Researcher: The target is the bacterial phosphocarrier protein HPr: MKETQMKEIDLVLINQLGLHARAASKLVNLALRFGSEIEVEVVKTGVKANCKSIMGLMMLGASCGTSIRLSAEGDDQEEALDAIRVLIQDRFGEES

The starting nanobody, numbered sequentially along its chain, is: QVQLVESGGGVVQPGRSLRLSCAASGFTSSILYAGWYRQAPGKQRELVASIIPATGTTNYADSVKGRFTISRDNSKNTMYLQMNSLKPEDTAVYYCATDTIEDLDTGEYWGQGTQVTVSS

A model of the two together, with the target as the first chain:
Amino acid sequence: MKETQMKEIDLVLINQLGLHARAASKLVNLALRFGSEIEVEVVKTGVKANCKSIMGLMMLGASCGTSIRLSAEGDDQEEALDAIRVLIQDRFGEES
Amino acid sequence: QVQLVESGGGVVQPGRSLRLSCAASGFTSSILYAGWYRQAPGKQRELVASIIPATGTTNYADSVKGRFTISRDNSKNTMYLQMNSLKPEDTAVYYCATDTIEDLDTGEYWGQGTQVTVSS
């Protein structure tokens, strides 16, 4: 009956620089591949940003160790979250 | 240096099948996202099918669900689109596109496209 509910995952930023300019750019470019609405929230503060907005992500300025909540709502929501999880868990391709 | 080459297009009658291939070379890191897009004359480019290689998660446009299948040959670094039960509205230039984690901040890579024409 209800197959279109928003999906959420919780992750921790594990790359040393956190959500800095290059990491934020990669996240935005990946998010733009999907039609779903995608939001990132810093769990501790509740501050949210549109995952498709470079300015929004940069303003979060989330550092290494920050717990974030990603949510997606749309036809490809599961694919979007799967791809983003892989990106973050690979430290955005950064050495540390 | 990253190159994507599509092949397998052609002219076919409605109801027939085609298999498109996308051969990728020049990548220095794993592919995070791969997809097939199409653009018909006078229309915007649209997603047809995509796959997240690390998880195997796929997505299909509603217009092709049940008829098209995206797949990969891991040993050959090649992505495929099996197109069954082709209809005239599937007529378009088909493009493959990829993103790698390393290159994600510099944009996506596209092939040159392969024409698929479905007509009676």
């Amino acid at each position: 009956m209800k197959e279109t509910q928003m999906k959420e995952i919780d992750l921790v930023l594990i790359n040393q620089l956190g959500l800095h300019a290059r990491a934020a750019s990669k996240l935005v470019n990946l998010a733009l591949r999907f039609g779903s609405e995608i939001e990132v929230e810093v769990v501790k503060t509740g501050v949210k940003a549109n995952c498709k907005s470079i300015m929004g992500l940069m303003m979060l300025g989330a550092s290494c160790g920050t717990s974030i909540r990603l949510s997606a709502e749309g036809d490809d929501q599961e694919e979007a979250l799967d791809a983003i999880r892989v990106l973050i868990q690979d430290r955005f391709g950064e050495e540390s | 240096q990253v190159q994507l080459v599509e092949s397998g297009g052609g002219v076919v009658q409605p109801g027939r099948s085609l298999r498109l291939s996308c051969a990728a070379s020049g990548f220095t890191s794993s592919i995070l996202y791969a997809g097939w897009y199409r653009q018909a004359p006078g229309k915007q480019r649209e997603l047809v099918a995509s796959i997240i290689p690390a998880t195997g998660t796929t997505n299909y446009a509603d217009s092709v669900k049940g008829r098209f299948t995206i797949s990969r040959d891991n040993s050959k670094n090649t992505m495929y689109l099996q197109m069954n039960s082709l209809k005239p509205e599937d007529t378009a230039v088909y493009y493959c596109a990829t993103d790698t984690i390393e290159d994600l901040d510099t944009g996506e890579y596209w092939g040159q496209g392969t024409q698929v024409t479905v007509s009676s």

Modeller: All the structures and binding outcomes here are computed, and none is measured.

Researcher: The first round pairs I101V with D105Y in the binder's CDR3. Ile101 rests against HPr's Leu87, Asp90 and Phe92 and makes a backbone hydrogen bond to Lys26. Binder Asp105 touches HPr's Lys26 and salt-bridges Arg22. What happens?

Modeller: Predicted binding is much weaker, with no reliable placement of the binder. Losing a charge pair while trimming a nonpolar contact could explain it, but the effects can't be separated. The starting design remains the template on which mutations are made.

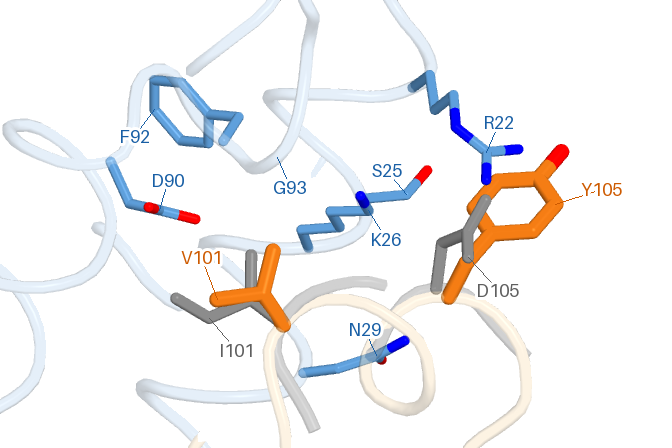
I101V and D105Y are shown with old side chains gray, new ones orange, and target residues, including Arg22, Lys26 and Asp90, blue. These views use one predicted model apiece and draw its polar contacts as dashes; the discussion ignores those that don't recur across predictions.

Researcher: In CDR1, Leu32 sits against target Leu30, Ala83 and Val86. What does L32K do?

Modeller: It brings a large predicted loss, and no dependable pose emerges. Those neighbours are all nonpolar, so lysine would probably have to shed water with nothing to offset its charge.

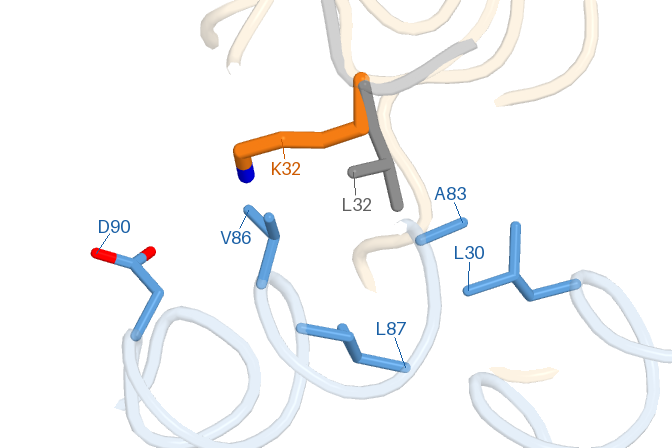
L32K is overlaid on the template's pose beside target Leu30, Ala83 and Val86.

Researcher: How about T58N with I101Y? Thr58 in CDR2 only grazes target Glu79, while binder Ile101 lies against HPr's Leu87, Asp90 and Phe92.

Modeller: Predicted binding is reduced. Asn58 still just grazes Glu79. Tyr101 keeps the backbone bond and meets target Val86, Leu87, Asp90 and Gly93, but not Phe92, while binder Leu32 also reaches Leu87. The ring may fit less well than isoleucine, though neither mutation is isolated.

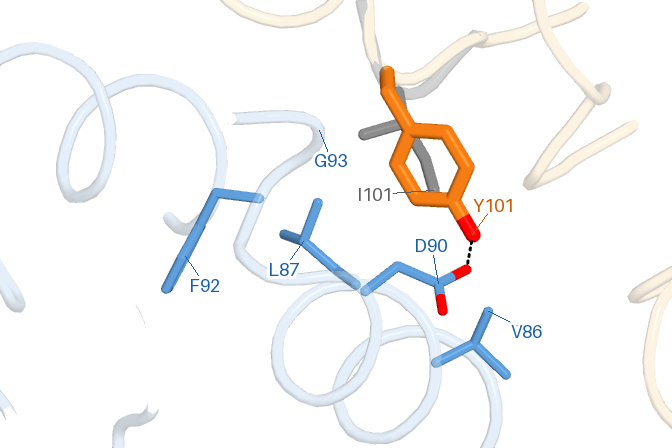
I101Y is shown with target Val86, Leu87, Asp90, Phe92 and Gly93.

Researcher: Asp99 in CDR3 forms a salt bridge with target Arg33. What follows from D99Y?

Modeller: The modelled interface deteriorates sharply, leaving the binder's position uncertain. Tyrosine is bulky and neutral, whereas Arg33 probably favors a compact, negative partner here.

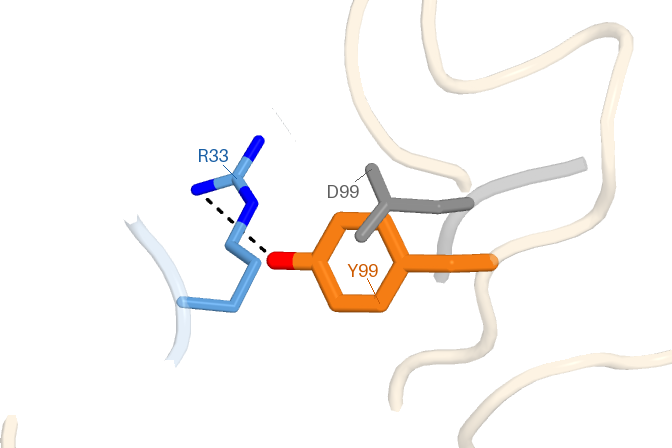
D99Y is shown beside target Arg33.

Researcher: Next come I52V and T106E. Ile52 in CDR2 touches target Phe34 and Ala83, and Thr106 in CDR3 has no lasting contact. How do they fare?

Modeller: Predicted binding is stronger, and this becomes the template. Val52 touches target Glu79 and Ala83, and binder Ile51 gains a backbone hydrogen bond to Glu79. Glu106 has no steady partner. The smaller valine may let CDR2 settle closer, but either mutation could be responsible.

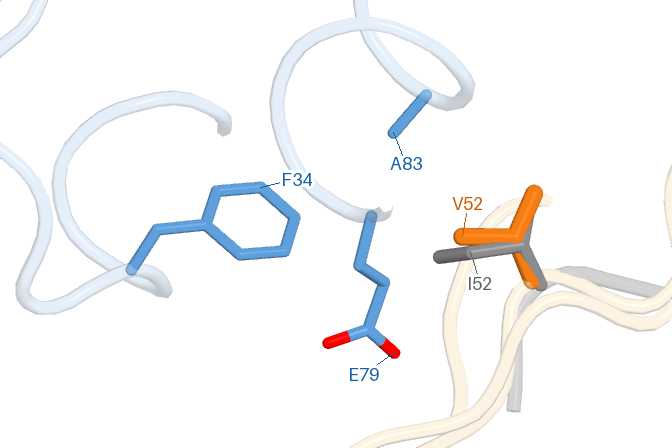
I52V is shown among target Phe34, Glu79 and Ala83.

Researcher: What about Y33E with T55N? Tyr33 in CDR1 lies against target Arg33 and Phe34, and Thr55 in CDR2 against target Asp82.

Modeller: The pair is predicted to impair binding severely, and gives no trustworthy pose. Glutamate might attract arginine, but it probably can't replace a ring's broad packing surface. Asn55 may also contribute.

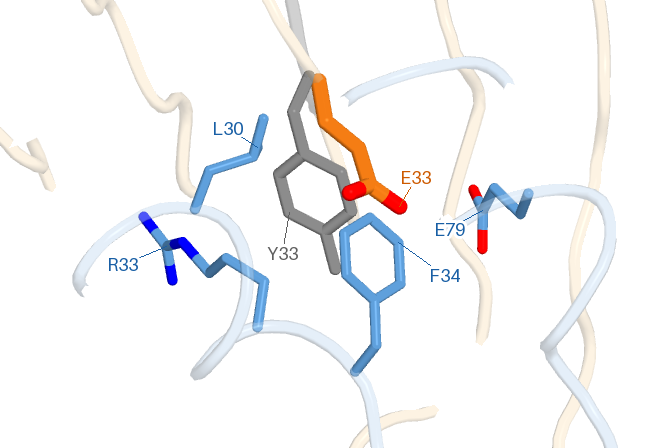
Y33E is overlaid on the template's pose near target Arg33 and Phe34.

Researcher: Binder Asp105 touches target Arg22 and Lys26, pairing with the arginine's charge. What does D105E change?

Modeller: Predicted binding is weaker. Glu105 keeps both contacts and the salt bridge, so the contacts don't explain the loss.

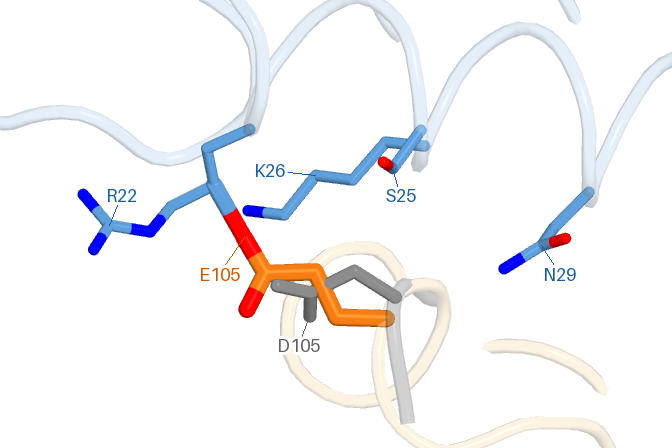
D105E is shown with target Arg22, Ser25, Lys26 and Asn29.

Researcher: And V52M, where the binder's valine meets target Glu79 and Ala83?

Modeller: That is a large predicted loss, with no convincing placement. Valine and isoleucine both fit here, so the longer methionine may crowd a space suited to compact, branched side chains.

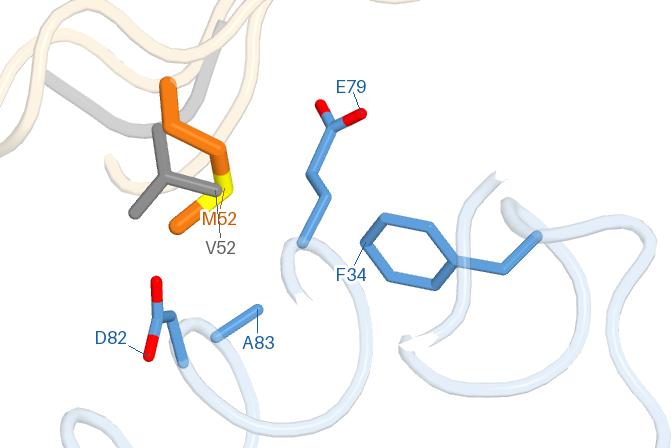
V52M is shown with target Phe34, Glu79, Asp82 and Ala83.

Researcher: This round combines Y33E and A97E. Binder Tyr33 covers target Arg33 and Phe34, while Ala97 in CDR3 just brushes that arginine. What is the result?

Modeller: Predicted binding is greatly reduced, and the pose is unresolved. Removing the ring is again a plausible cause, although a glutamate in alanine's small space could be disruptive too.

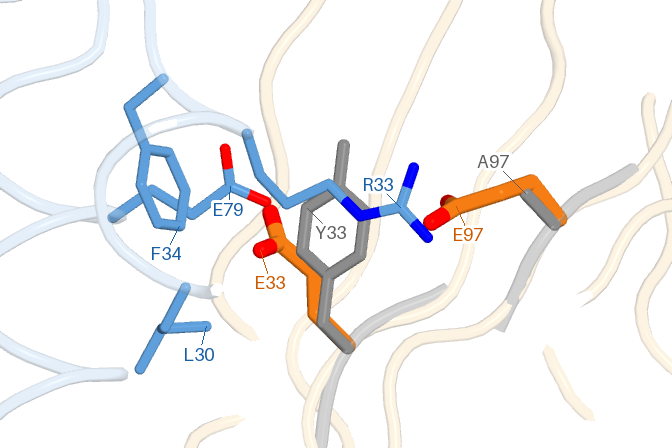
Y33E and A97E are overlaid on the template's pose near target Leu30, Arg33 and Phe34.

Researcher: What of Y33D with S50R? That replaces the same tyrosine, along with CDR2's Ser50, which hydrogen-bonds to target Glu79.

Modeller: The modelled interface deteriorates badly, with no reliable contacts to read. Aspartate offers little surface for target Arg33 and Phe34 to lie against, but this round alone can't apportion the loss.

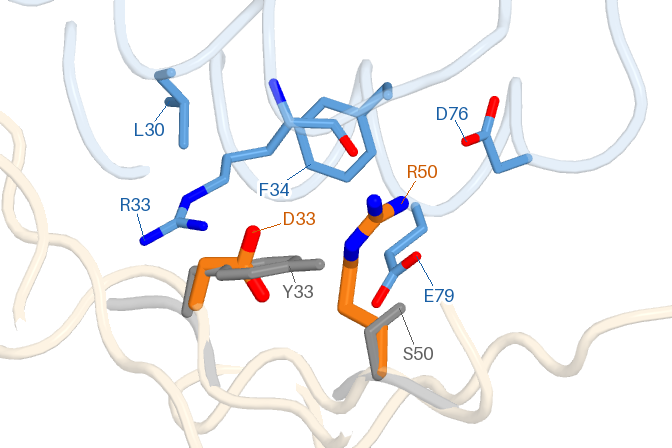
Y33D and S50R are overlaid on the template's pose near target Arg33, Phe34, Asp76 and Glu79.

Researcher: Leu104 in CDR3 contacts target Lys26, Leu30 and Leu87, with a backbone hydrogen bond to Asn29. How does L104V do?

Modeller: It gives a large predicted gain and becomes the template. Val104 gives up Leu87, keeps the other contacts and now also nestles against Asn29. Binder Leu32, Thr57 and Asp105 gain packing with target Leu87, Asp82 and Ser25 respectively, while binder Ile101 leaves Leu87 and Phe92. The shorter side chain seems to let the loops reseat against HPr's helices.

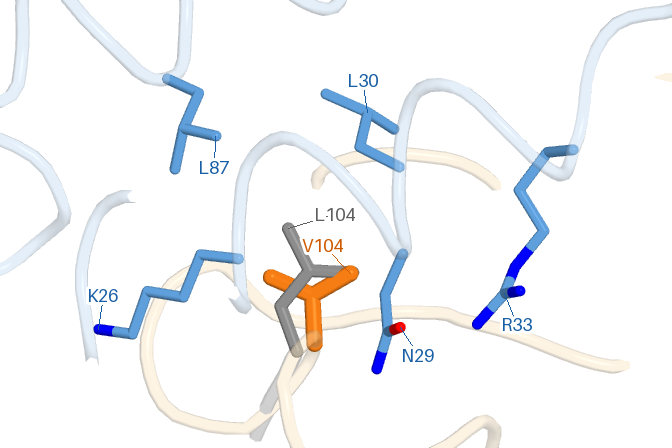
L104V is shown with target Lys26, Asn29, Leu30 and Leu87.

Researcher: Binder Glu106 now lightly brushes target Arg22 and Asn29. What happens with E106D?

Modeller: Predicted binding is much weaker. Asp106 brushes only Asn29, and binder Thr57 loses its packing against target Asp82. Glutamate's reach may bring its charge nearer Arg22, though such faint contacts hardly explain so large a loss.

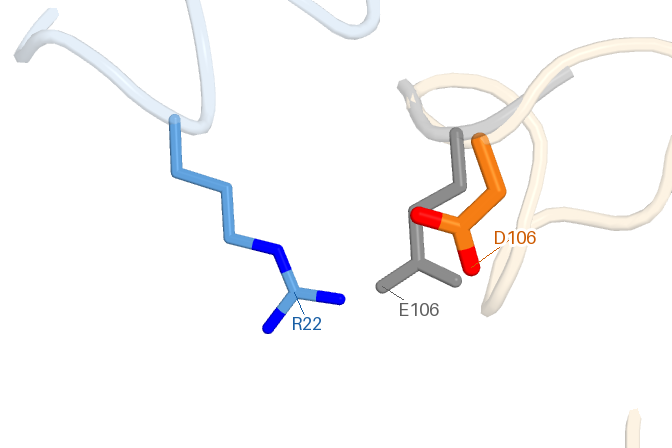
E106D is shown beside target Arg22.

Researcher: Suppose D99W accompanies E106D. Binder Asp99 both touches and salt-bridges target Arg33, and Glu106 has those faint contacts.

Modeller: The predicted loss is large, and no credible pose remains. E106D is already costly alone, so tryptophan's share is unclear, though it removes a charge pair and adds considerable bulk.

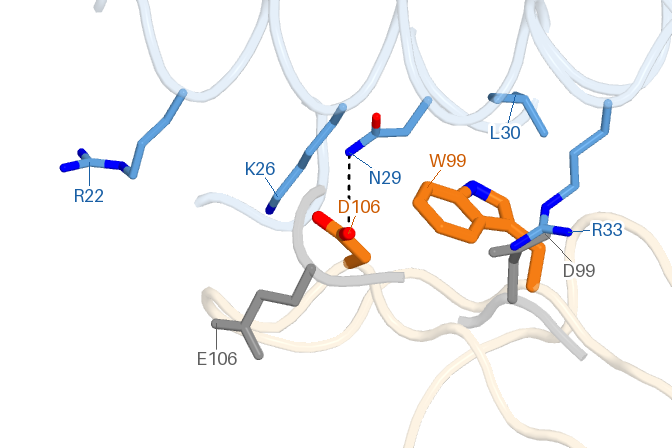
D99W and E106D are shown with target Arg22, Asn29 and Arg33.

Researcher: And Y33V with E106D? Binder Tyr33 now touches target Arg33, Phe34 and Glu79, while Glu106 skims HPr's Arg22 and Asn29.

Modeller: Together they are predicted to impair binding heavily, and the binder can't be placed with confidence. Valine is probably too small to stand in for the ring, but E106D could account for the result by itself.

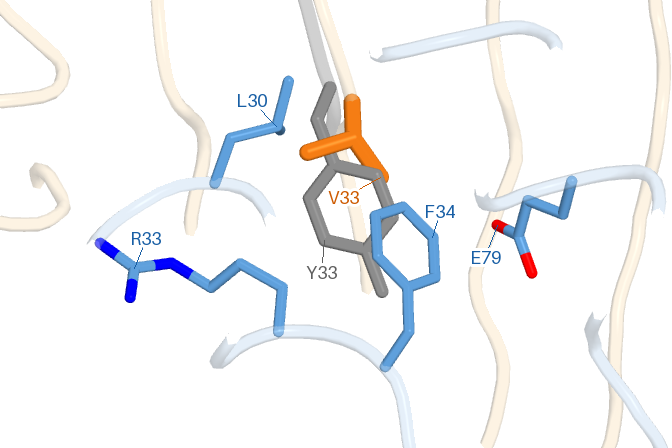
Y33V is shown with target Leu30, Arg33, Phe34 and Glu79.

Researcher: Binder Ile101 now rests on target Asp90 and retains its backbone bond to Lys26. What does I101N do?

Modeller: Predicted binding is sharply reduced, with no settled pose. Asparagine could make the same backbone bond, so the side chain appears to matter. Isoleucine's branched, nonpolar shape may help hold CDR3 in position.

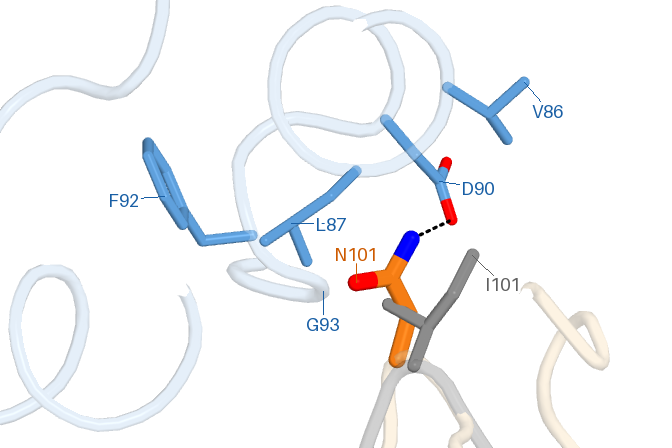
I101N is shown near target Leu87, Asp90 and Phe92.

Researcher: How does D105E fare on this template? Binder Asp105 now touches target Arg22, Ser25 and Lys26, with the Arg22 salt bridge and a backbone hydrogen bond to Asn29.

Modeller: Predicted binding is far weaker, and this time the pose is uncertain as well. With Val104 present, the loop may sit too snugly to accommodate an extra methylene group.

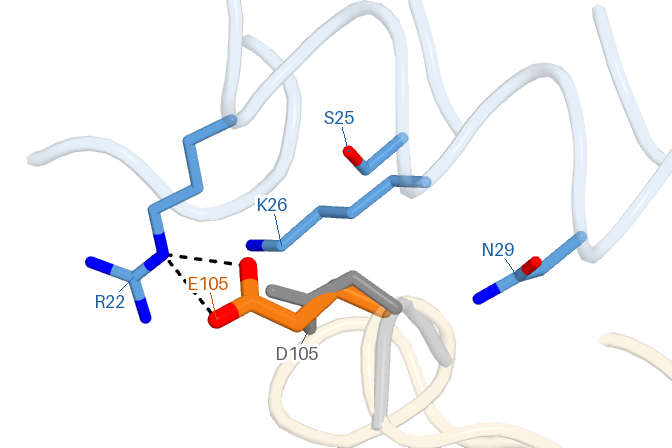
D105E is shown among target Arg22, Ser25, Lys26 and Asn29.

Researcher: What about S50R alone, replacing the binder serine that hydrogen-bonds to target Glu79?

Modeller: Predicted binding is essentially unchanged, so the template keeps serine. Arg50 salt-bridges target Asp76 and Glu79, lies against Phe34 and Glu79, and hydrogen-bonds to the backbone of Arg33. Binder Tyr33 and Val52 gain contacts too. However, Tyr33 loses target Phe34, binder Ile51 loses its bond to Glu79, and binder Ala54 leaves target Val86, so the changes may cancel. This points to Y33D as the likelier cause of the earlier paired loss.

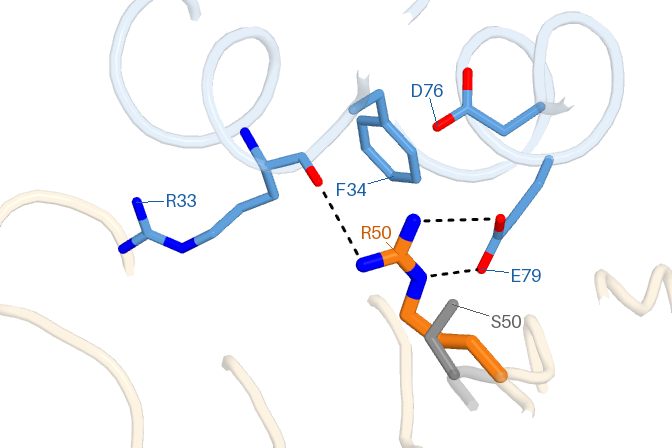
S50R is shown with target Arg33, Phe34, Asp76 and Glu79.

Researcher: Glu108 in CDR3 lies against target Arg33 and forms a salt bridge with it. What comes of E108Q?

Modeller: Predicted binding is improved, and the mutation joins the template. Gln108 keeps the packing without the salt bridge. Since binder Asp99 already pairs with Arg33, a second acid may add too little to repay the cost of shedding water.

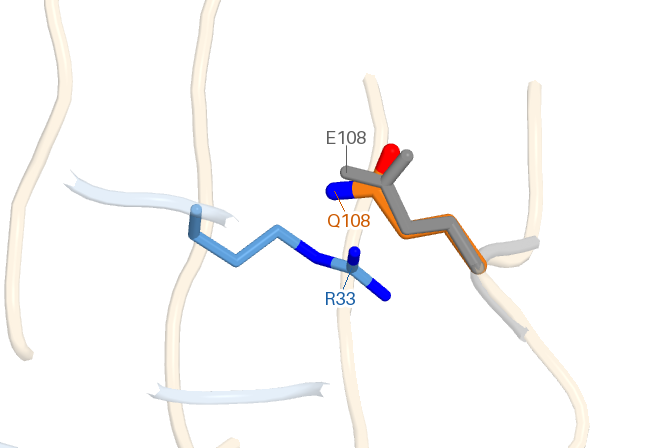
E108Q is shown beside target Arg33.

Researcher: And D99L with Q108P? Both binder residues touch target Arg33, with Asp99 supplying the salt bridge.

Modeller: The modelled interface deteriorates greatly. Leu99 and Pro108 still touch Arg33, but that salt bridge is gone, as is one between binder Glu102 and target Arg22. The missing charge probably matters, and proline may also distort the loop.

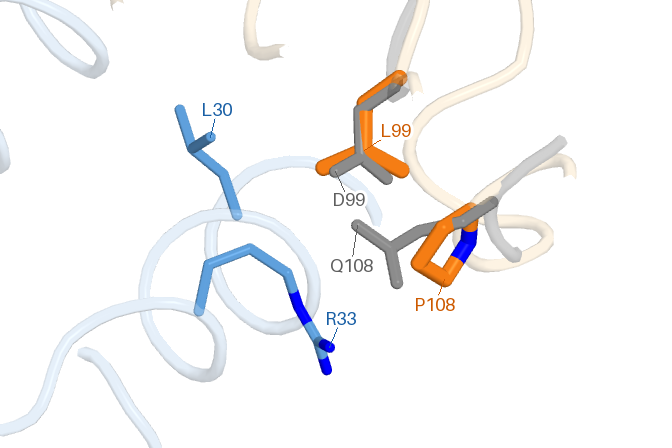
D99L and Q108P are shown with target Leu30 and Arg33.

Researcher: Which design ranks highest overall?

Modeller: The one carrying I52V, L104V, T106E and E108Q, which has a confidently modelled interface and much stronger predicted binding than the start: QVQLVESGGGVVQPGRSLRLSCAASGFTSSILYAGWYRQAPGKQRELVASIVPATGTTNYADSVKGRFTISRDNSKNTMYLQMNSLKPEDTAVYYCATDTIEDVDEGQYWGQGTQVTVSS

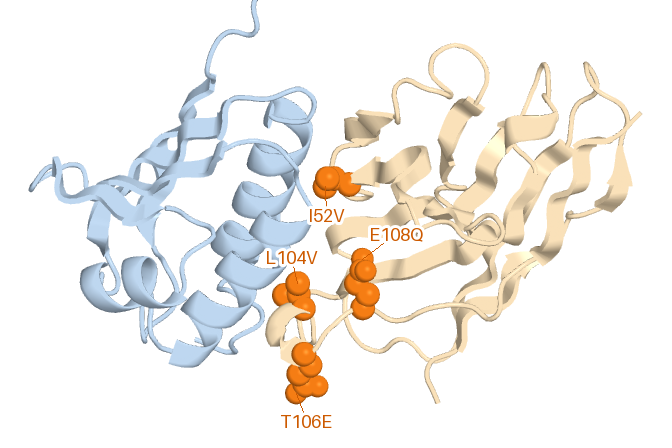
The whole final complex is shown with the target pale blue, the binder pale orange, and side chains that differ from the start as orange spheres.

Researcher: So what does HPr want from a binder?

Modeller: The predictions favor a nonpolar centre, with binder Leu32 against target Leu30, Val86 and Leu87, and the ring of binder Tyr33 against target Arg33 and Phe34. They favor compact, branched side chains at binder positions 52, 101 and 104, with isoleucine at 101 and the clearest gain from valine at 104.

Around that centre, the binder's short acids Asp99 and Asp105 pair with target Arg33 and Arg22 respectively, and its Ser50 and Thr57 hydrogen-bond to target Glu79 and Asp82. Glutamate is preferred over aspartate at binder position 106, and neutral glutamine over glutamate at 108.

In the binder, the predictions argue against a charge at 32, a long side chain at 52 or 105, and a small polar one at 101. Every variant that gives up the ring at 33 or the acid at 99 also fares poorly. Extra salt bridges are no guarantee of a predicted gain, and how each side chain fits seems to matter at least as much.